# Side-chain replacements in a minibinder against an HD domain-containing protein

The starting design is a 67-residue minibinder that rests its second and third helices on a largely helical face of an HD domain-containing protein from Clostridiaceae.

Target sequence: MKLYRSNKIFDDLGMLEKAYNLALSAHRNQKRKSGEDYVTHAINVAIILAEMEADEETIIAGLLHDIIEEKTGVTLKEVEESFSLKIAKMIDDVTNFNDKYSKIINKESFDEHAIMIKLADRLHNMRTIEFMDSQRWNEKAKETIEIFSTIAAKLNNSKLKIELNNLALKYV

Starting design: SLREYFARDPEFDEEDIELLLEWARRLYAAHGLPYPDPPDTPEERKIAEYAKPFVRILRVILRRRRQ

This is the structural model for those sequences.
Amino acid sequence: MKLYRSNKIFDDLGMLEKAYNLALSAHRNQKRKSGEDYVTHAINVAIILAEMEADEETIIAGLLHDIIEEKTGVTLKEVEESFSLKIAKMIDDVTNFNDKYSKIINKESFDEHAIMIKLADRLHNMRTIEFMDSQRWNEKAKETIEIFSTIAAKLNNSKLKIELNNLALKYV
Amino acid sequence: SLREYFARDPEFDEEDIELLLEWARRLYAAHGLPYPDPPDTPEERKIAEYAKPFVRILRVILRRRRQ
């Protein structure tokens, strides 16, 4: 009885399950500087997005957001075919974020869902910044305050703005 | 047992454990492994530990759907 109910939940969320298994497989031999499996980062981004009330497609894109950048062998075309064009586009936008962040500050043309993913990505990186090369700490902290906290404020997410600032101020 | 393994973690209540058990069964099957009772090898324990973060995602989604 309980097993069948739980199984129905997983059938209803089949695309999320598929994305989780892909993330585990694609990152299986990759480690963070902390020594943890790299997939832990992807998973935490997805958790943060769920807490931010992101839709399922955005959570999936967040879970998969580093799959291209980290040279896992998975392509954007494979993501499009396995999931959707919308998810593949979100991942592409996140991957190219640094080339476009000036447009985000001054324009409304950047996809809101990709912005959410990048905010969640930055939050997890700031929560784990002590494992990064210490020479990068100050630059990442300043960027977080000047760019990402400002974006969080524009989205009216005061909890995110406050946490980003509190984490970053330790390294400025 | 696997239930006892998950029950040692105070983060998860009875509803979470039911999700963990079903998700773990699906994960072990996806990895071509028999269902362990309990997880004894490093690989079996690693897979059990990967069930936990997925349930964290699921319980947020399910809580939102119940509103």

On helix 2, the binder's Glu22, Trp23 and Arg26 gather around target Phe10. Helix 3 covers more ground, from binder Lys46 and Tyr50 beside target Asp37 to binder Arg65 against target Leu13. All structures and binding changes here are computational predictions, not laboratory observations. Each candidate is built from, and compared with, the best design so far, called the current lead.

## Ile57 to Arg

Carrying Ile57 to Arg, the modelled complex appears far less stable than the starting one. Isoleucine, on helix 3, lies against target Ile47. Arginine instead meets target Ala50 and hydrogen-bonds to the backbone of Glu53 and Ala54, and the binder shifts. A charged side chain probably suits this nonpolar patch poorly, even when it finds polar partners nearby.

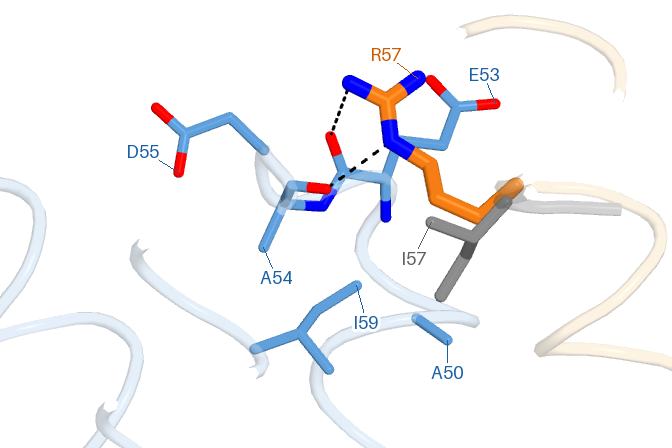
Ile57 to Arg near target Ala50, Glu53 and Ala54, with the old binder laid onto the new pose (old side chain gray, new orange, target residues blue). Each close-up shows one of several predicted models, with close polar atoms joined by dashes; a bond that most other predictions lack is treated as absent in the text.

## Arg26 to Glu and Leu58 to Val

The binder bearing Arg26 to Glu and Leu58 to Val is predicted to engage the target about as tightly as the current lead, which stays. Position 26 trades salt bridges with target Asp11 and Glu17 for a like charge near Glu17. On helix 3, valine keeps leucine's contact with target Phe10 and adds Leu13. One change may offset the other, but this pair cannot show that.

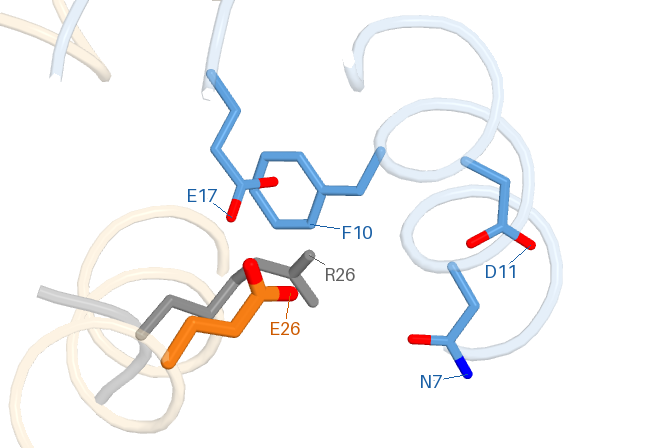
Arg26 to Glu beside target Phe10, Asp11 and Glu17.

## Arg26 to Lys and Ile57 to Tyr

If the binder takes on Arg26 to Lys and Ile57 to Tyr, its engagement is expected to be severely impaired. It can no longer be placed reliably on the target, so there are no new contacts to interpret. Lysine keeps the positive charge, which casts suspicion on tyrosine's hydroxyl near target Ile47, though neither replacement is isolated.

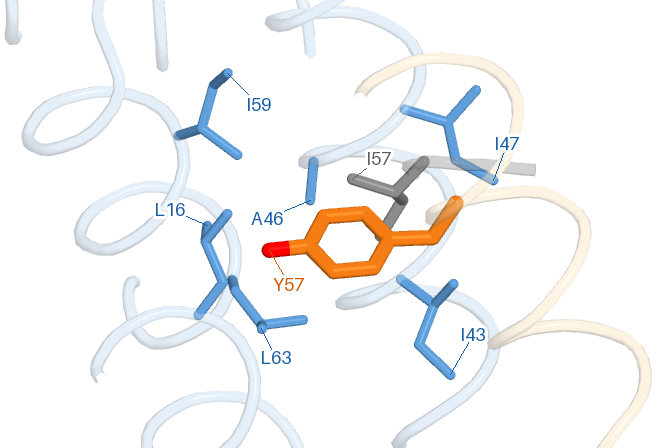
Ile57 to Tyr with target Leu16, Ala46, Ile47 and Ile59.

## Tyr50 to Ile and Ile57 to Phe

In a word, the prediction for Tyr50 to Ile with Ile57 to Phe is neutral, and neither is kept. Position 50 gives up packing on target Leu24 and Val39 and hydrogen bonds to Tyr20 and Asp37. Phenylalanine retains target Ile47 and also reaches Leu16, Ala46 and Ile59, so broader hydrophobic packing may compensate.

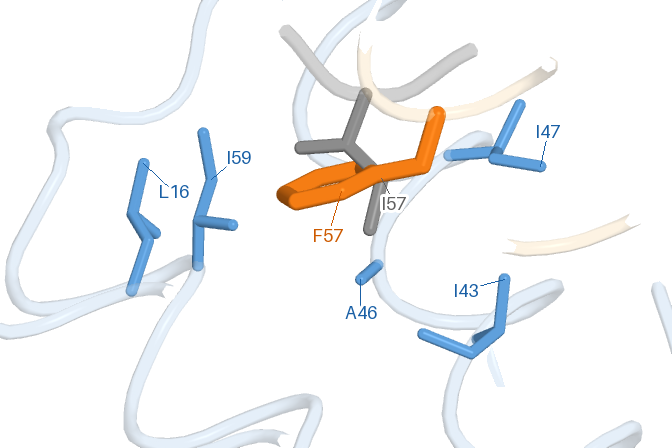
Ile57 to Phe among target Leu16, Ala46, Ile47 and Ile59.

## Arg26 to Met

With Arg26 to Met, predicted affinity is diminished versus the current lead. Uncharged methionine only grazes target Glu17, losing both salt bridges and the packing on Phe10. Binder Phe54 and Leu58 also leave that target ring. Since glutamate is tolerated here alongside binder Val58, lost packing may matter as well as charge.

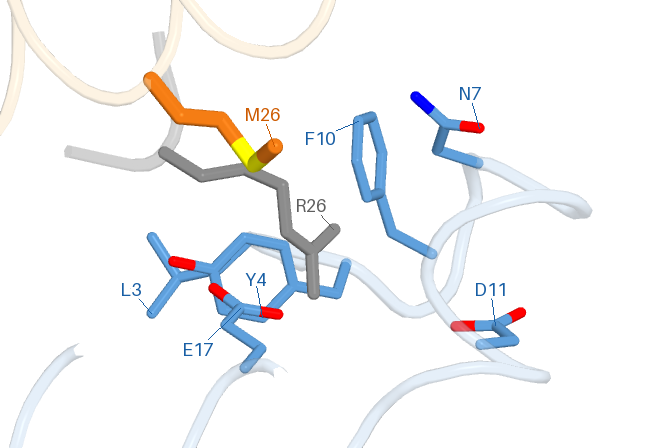
Arg26 to Met near target Phe10, Asp11 and Glu17.

## Phe54 to Tyr

With Phe54 to Tyr, the computed complex appears more stable than that of the current lead. This helix 3 ring still sits among target Phe10, Leu16, Glu17 and Tyr20, and now hydrogen-bonds to the Glu17 backbone. The hydroxyl seems to add a polar anchor at no cost in packing. Elsewhere, binder Leu19 reaches target Phe10, and binder Arg65 forms a salt bridge with target Asp12. This candidate becomes the current lead.

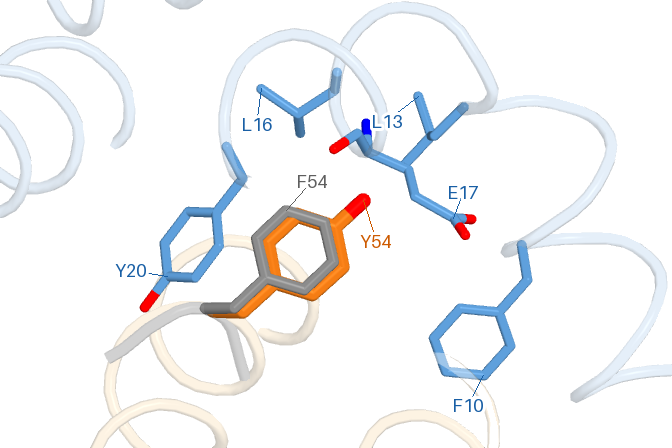
Phe54 to Tyr among target Phe10, Leu16, Glu17 and Tyr20.

## Arg8 to Gln

The binder bearing Arg8 to Gln is expected to hold the target about as tightly as the current lead does. Neither side chain makes lasting target contact from this helix 1 position, which probably explains the indifference. Arginine stays.

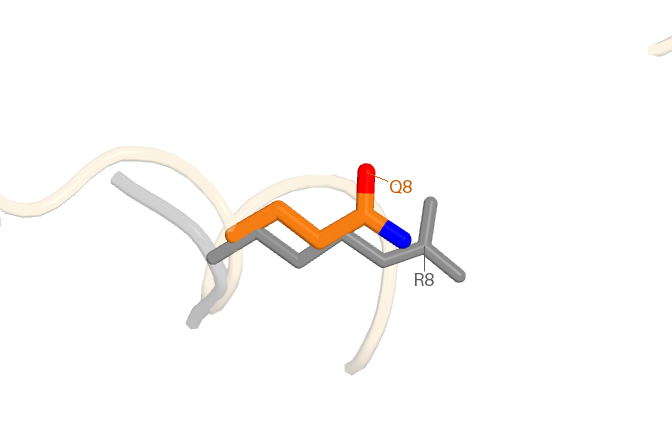
Arg8 to Gln, with no target residue close enough to draw.

## Leu19 to Ile

If the binder adopts Leu19 to Ile, its predicted engagement is impaired. Both isomers touch target Phe10 from helix 2. Meanwhile, binder Leu27 gains target Leu24 and binder Arg56 loses target Ile47. These contacts do not clearly explain the result, although branching next to the backbone generally makes isoleucine less suited to helices.

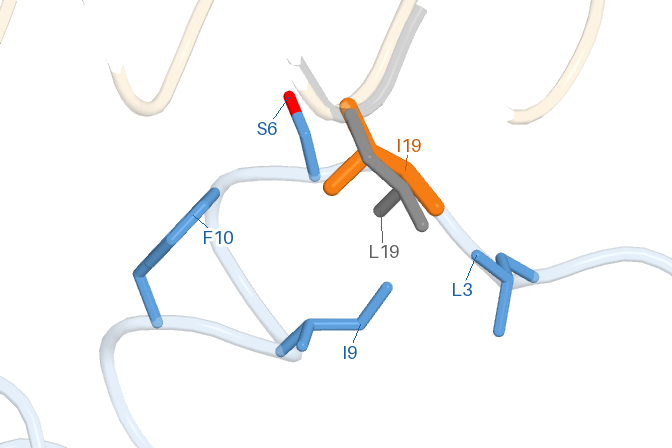
Leu19 to Ile near target Ile9 and Phe10.

## Ala30 to Gln

Summed up in a word, the forecast for Ala30 to Gln is worse. On helix 2, alanine brushes target Asn21, while the longer glutamine merely brushes Glu17. Binder Lys46 loses its salt bridge to target Asp37, and binder Tyr50 loses packing on target Asp37 and Val39. A change at the rim may thus disturb how the next helix sits.

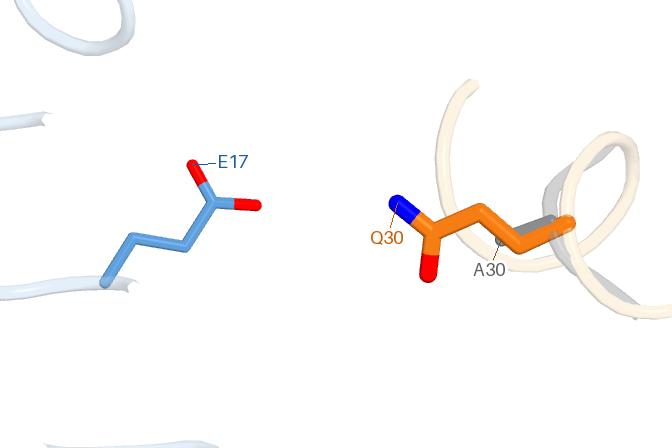
Ala30 to Gln near target Glu17, with the old binder laid onto the new pose.

## Ile61 to Val and Arg65 to Tyr

For Ile61 to Val with Arg65 to Tyr, computed affinity falls below that of the current lead. Near the end of helix 3, valine preserves the contact with target Leu13, but tyrosine forfeits the salt bridge to target Asp12 and finds no steady partner. That loss is a plausible cause, though the shorter valine could contribute.

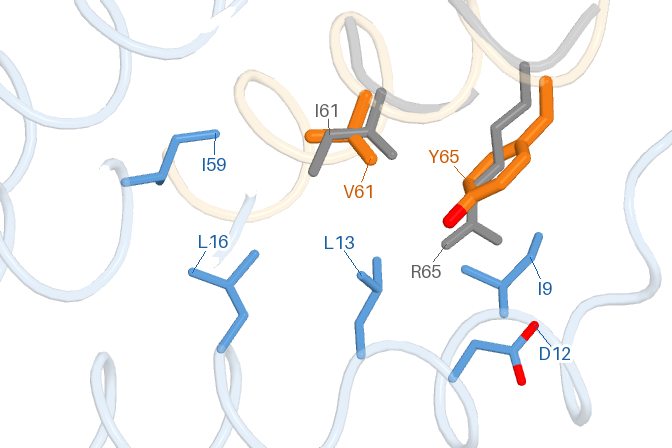
Ile61 to Val and Arg65 to Tyr near target Asp12, Leu13 and Ile59.

## Tyr54 to Trp

Carrying Tyr54 to Trp, the modelled complex looks less stable than that of the current lead. Tryptophan keeps the same neighbours, target Phe10, Leu16, Glu17 and Tyr20, but lacks the hydrogen bond to the Glu17 backbone. Together with the phenylalanine comparison, this suggests that a well-placed hydroxyl matters more than extra ring area.

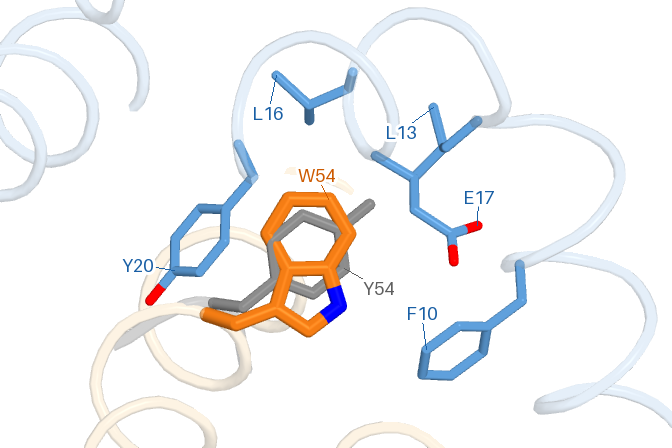
Tyr54 to Trp among target Phe10, Leu16, Glu17 and Tyr20.

## Ile57 to Thr

The binder bearing Ile57 to Thr is predicted to engage far less tightly than the current lead. Where isoleucine packs against target Ile47, threonine only skims it and the surrounding nonpolar residues. Binder Tyr54 also loses its hydrogen bond to target Glu17. Threonine is probably too small and polar for this patch.

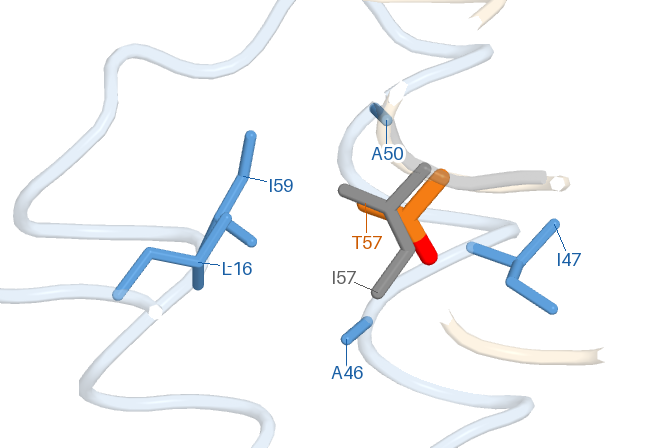
Ile57 to Thr near target Ala46, Ile47, Ala50 and Ile59.

## Leu27 to Ile and Ile57 to Trp

Should the binder take on Leu27 to Ile and Ile57 to Trp, its engagement is expected to suffer greatly. Beforehand, Leu27 on helix 2 lightly touches target Asn21 and Leu24, while binder Ile57 rests on target Ile47. Afterwards, no trustworthy arrangement emerges. Tryptophan may exceed the space that accommodates phenylalanine, but the effects cannot be separated.

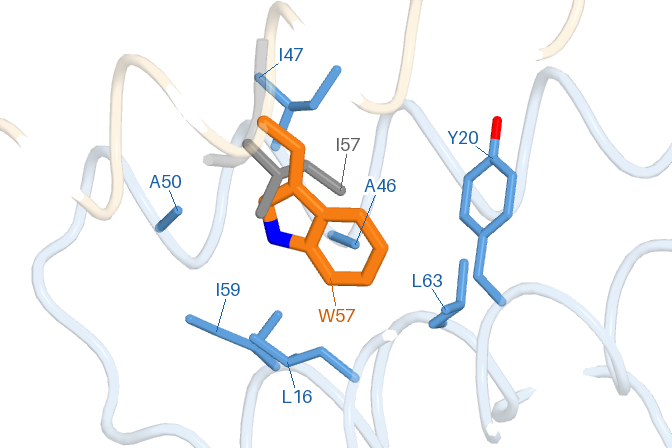
Ile57 to Trp with target Leu16, Tyr20, Ile47 and Ile59.

## Leu58 to Asp

The short verdict on Leu58 to Asp is much worse predicted binding. Leucine lies against target Phe10, whereas aspartate holds no consistent contact. Binder Leu19 also loses that ring, and binder Trp23 loses target Tyr20. A carboxylate is costly to remove from water and probably disrupts this hydrophobic cluster, which valine could still join.

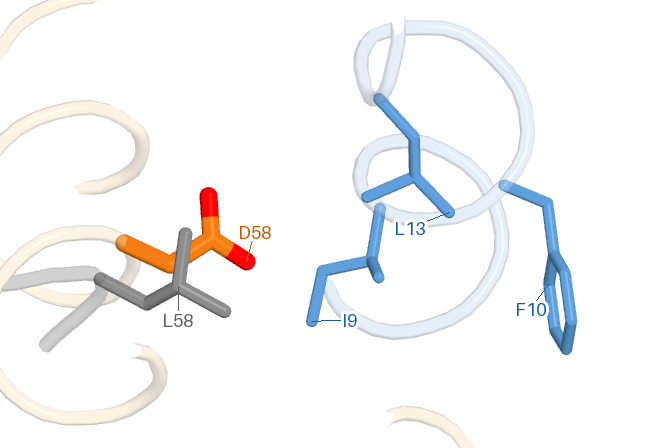
Leu58 to Asp near target Ile9, Phe10 and Leu13.

## Arg26 to Lys and Tyr54 to Leu

With Arg26 to Lys and Tyr54 to Leu, predicted affinity is sharply diminished versus the current lead. Lysine keeps the salt bridge to target Glu17 but loses Asp11 and Phe10. Leucine retains only target Tyr20, without the hydrogen bond to Glu17. Binder Lys46 and Tyr50 also lose their polar links to target Asp37. Both replacements thin the interface, so both may contribute.

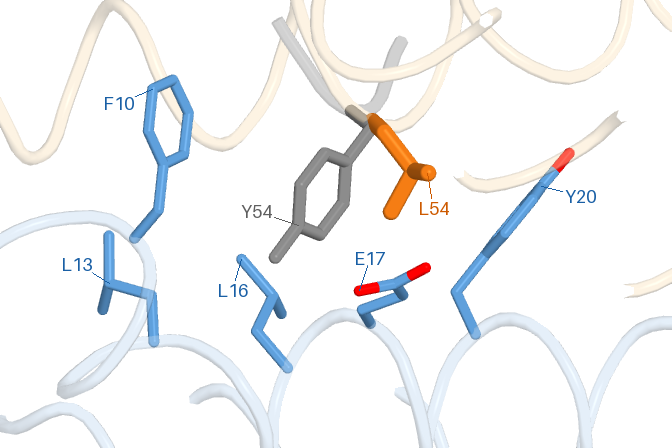
Tyr54 to Leu with target Phe10, Leu16, Glu17 and Tyr20.

## Pro53 to Gly

Carrying Pro53 to Gly, the computed complex appears more stable than that of the current lead. Proline packs against target Ile43, which glycine hardly reaches. However, binder Ile57 gains target Tyr20 and Ala46, and binder Ile61 exchanges target Leu13 for Ile59. Removing a rigid ring from helix 3 may let its neighbours settle more favorably. Gly53 joins Tyr54 in the current lead.

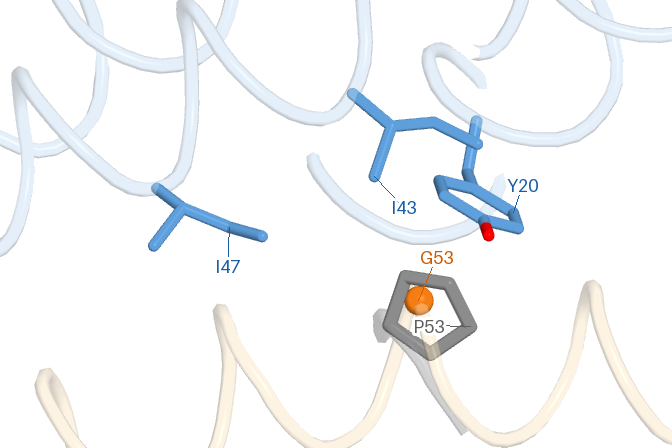
Pro53 to Gly near target Tyr20, Ile43 and Ile47.

## Arg26 to Asn and His31 to Phe

The binder bearing Arg26 to Asn and His31 to Phe is modelled as gripping far less tightly than the current lead. Short, neutral asparagine cannot keep the salt bridge to target Glu17. Further along helix 2, phenylalanine only grazes target Leu24, as histidine does. The lost bridge may contribute, but the contacts do not fully explain so large a drop.

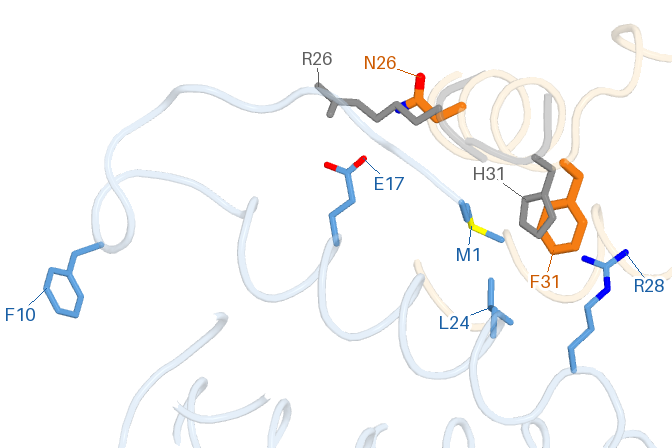
Arg26 to Asn and His31 to Phe with target Phe10, Glu17 and Leu24.

## Trp23 to Val and Val60 to Pro

If the binder takes on Trp23 to Val and Val60 to Pro, its engagement is predicted to be enhanced, and both are kept. On helix 2, valine packs against target Phe10, whereas tryptophan in the preceding lead lies against Glu17. On helix 3, proline keeps valine's contacts with target Ala50 and Glu51. The nonpolar pairing at position 23 may help, but neither replacement can be credited alone.

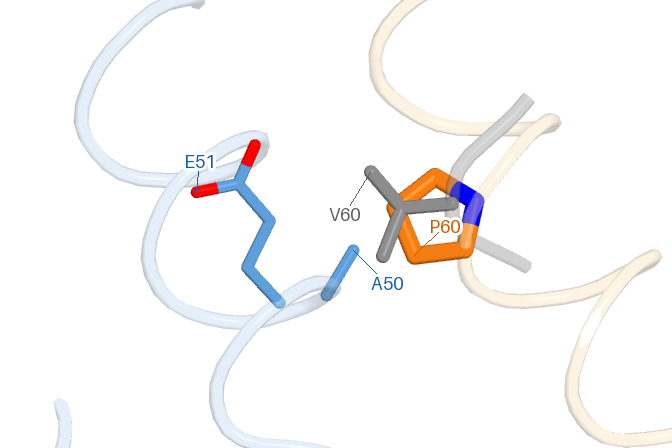
Val60 to Pro beside target Ala50 and Glu51.

## The final design and what this target wants

The best design combines Trp23 to Val, Pro53 to Gly, Phe54 to Tyr and Val60 to Pro. It is predicted to bind far better than the starting design, and its interface is modelled with confidence.

Final design: SLREYFARDPEFDEEDIELLLEVARRLYAAHGLPYPDPPDTPEERKIAEYAKGYVRILRPILRRRRQ

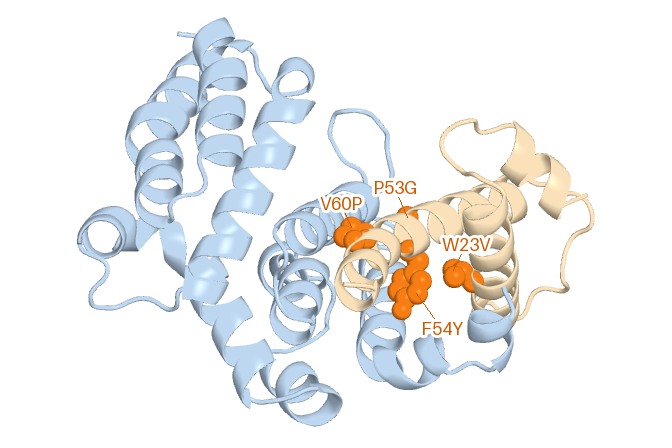
The whole final complex, with the target pale blue, the binder pale orange and side chains that differ from the start as orange spheres.

The predictions favor an interface carried mainly by binder helix 3. Position 54 does best with tyrosine, which both packs and hydrogen-bonds to the target Glu17 backbone. Position 57 suits a substantial hydrophobic side chain against target Ala46 and Ile47: isoleucine, or possibly phenylalanine. Glycine is preferred to proline at 53, yet proline at 60 is favored together with valine at 23.

Around this core, the predictions favor keeping binder Leu19 on target Phe10, a nonpolar residue at 58 and alanine at 30. The best design also retains polar links from binder Arg26 to target Glu17, binder Lys46 and Tyr50 to target Asp37, and binder Arg65 to target Asp12.

The clearest predicted penalties from single replacements come with arginine or threonine at 57 and aspartate at 58. Tyrosine or tryptophan at 57 and leucine at 54 also look risky, though each is tested only in a pair. Overall, the models favor keeping the central packing nonpolar and placing polar groups where a target partner is already within reach.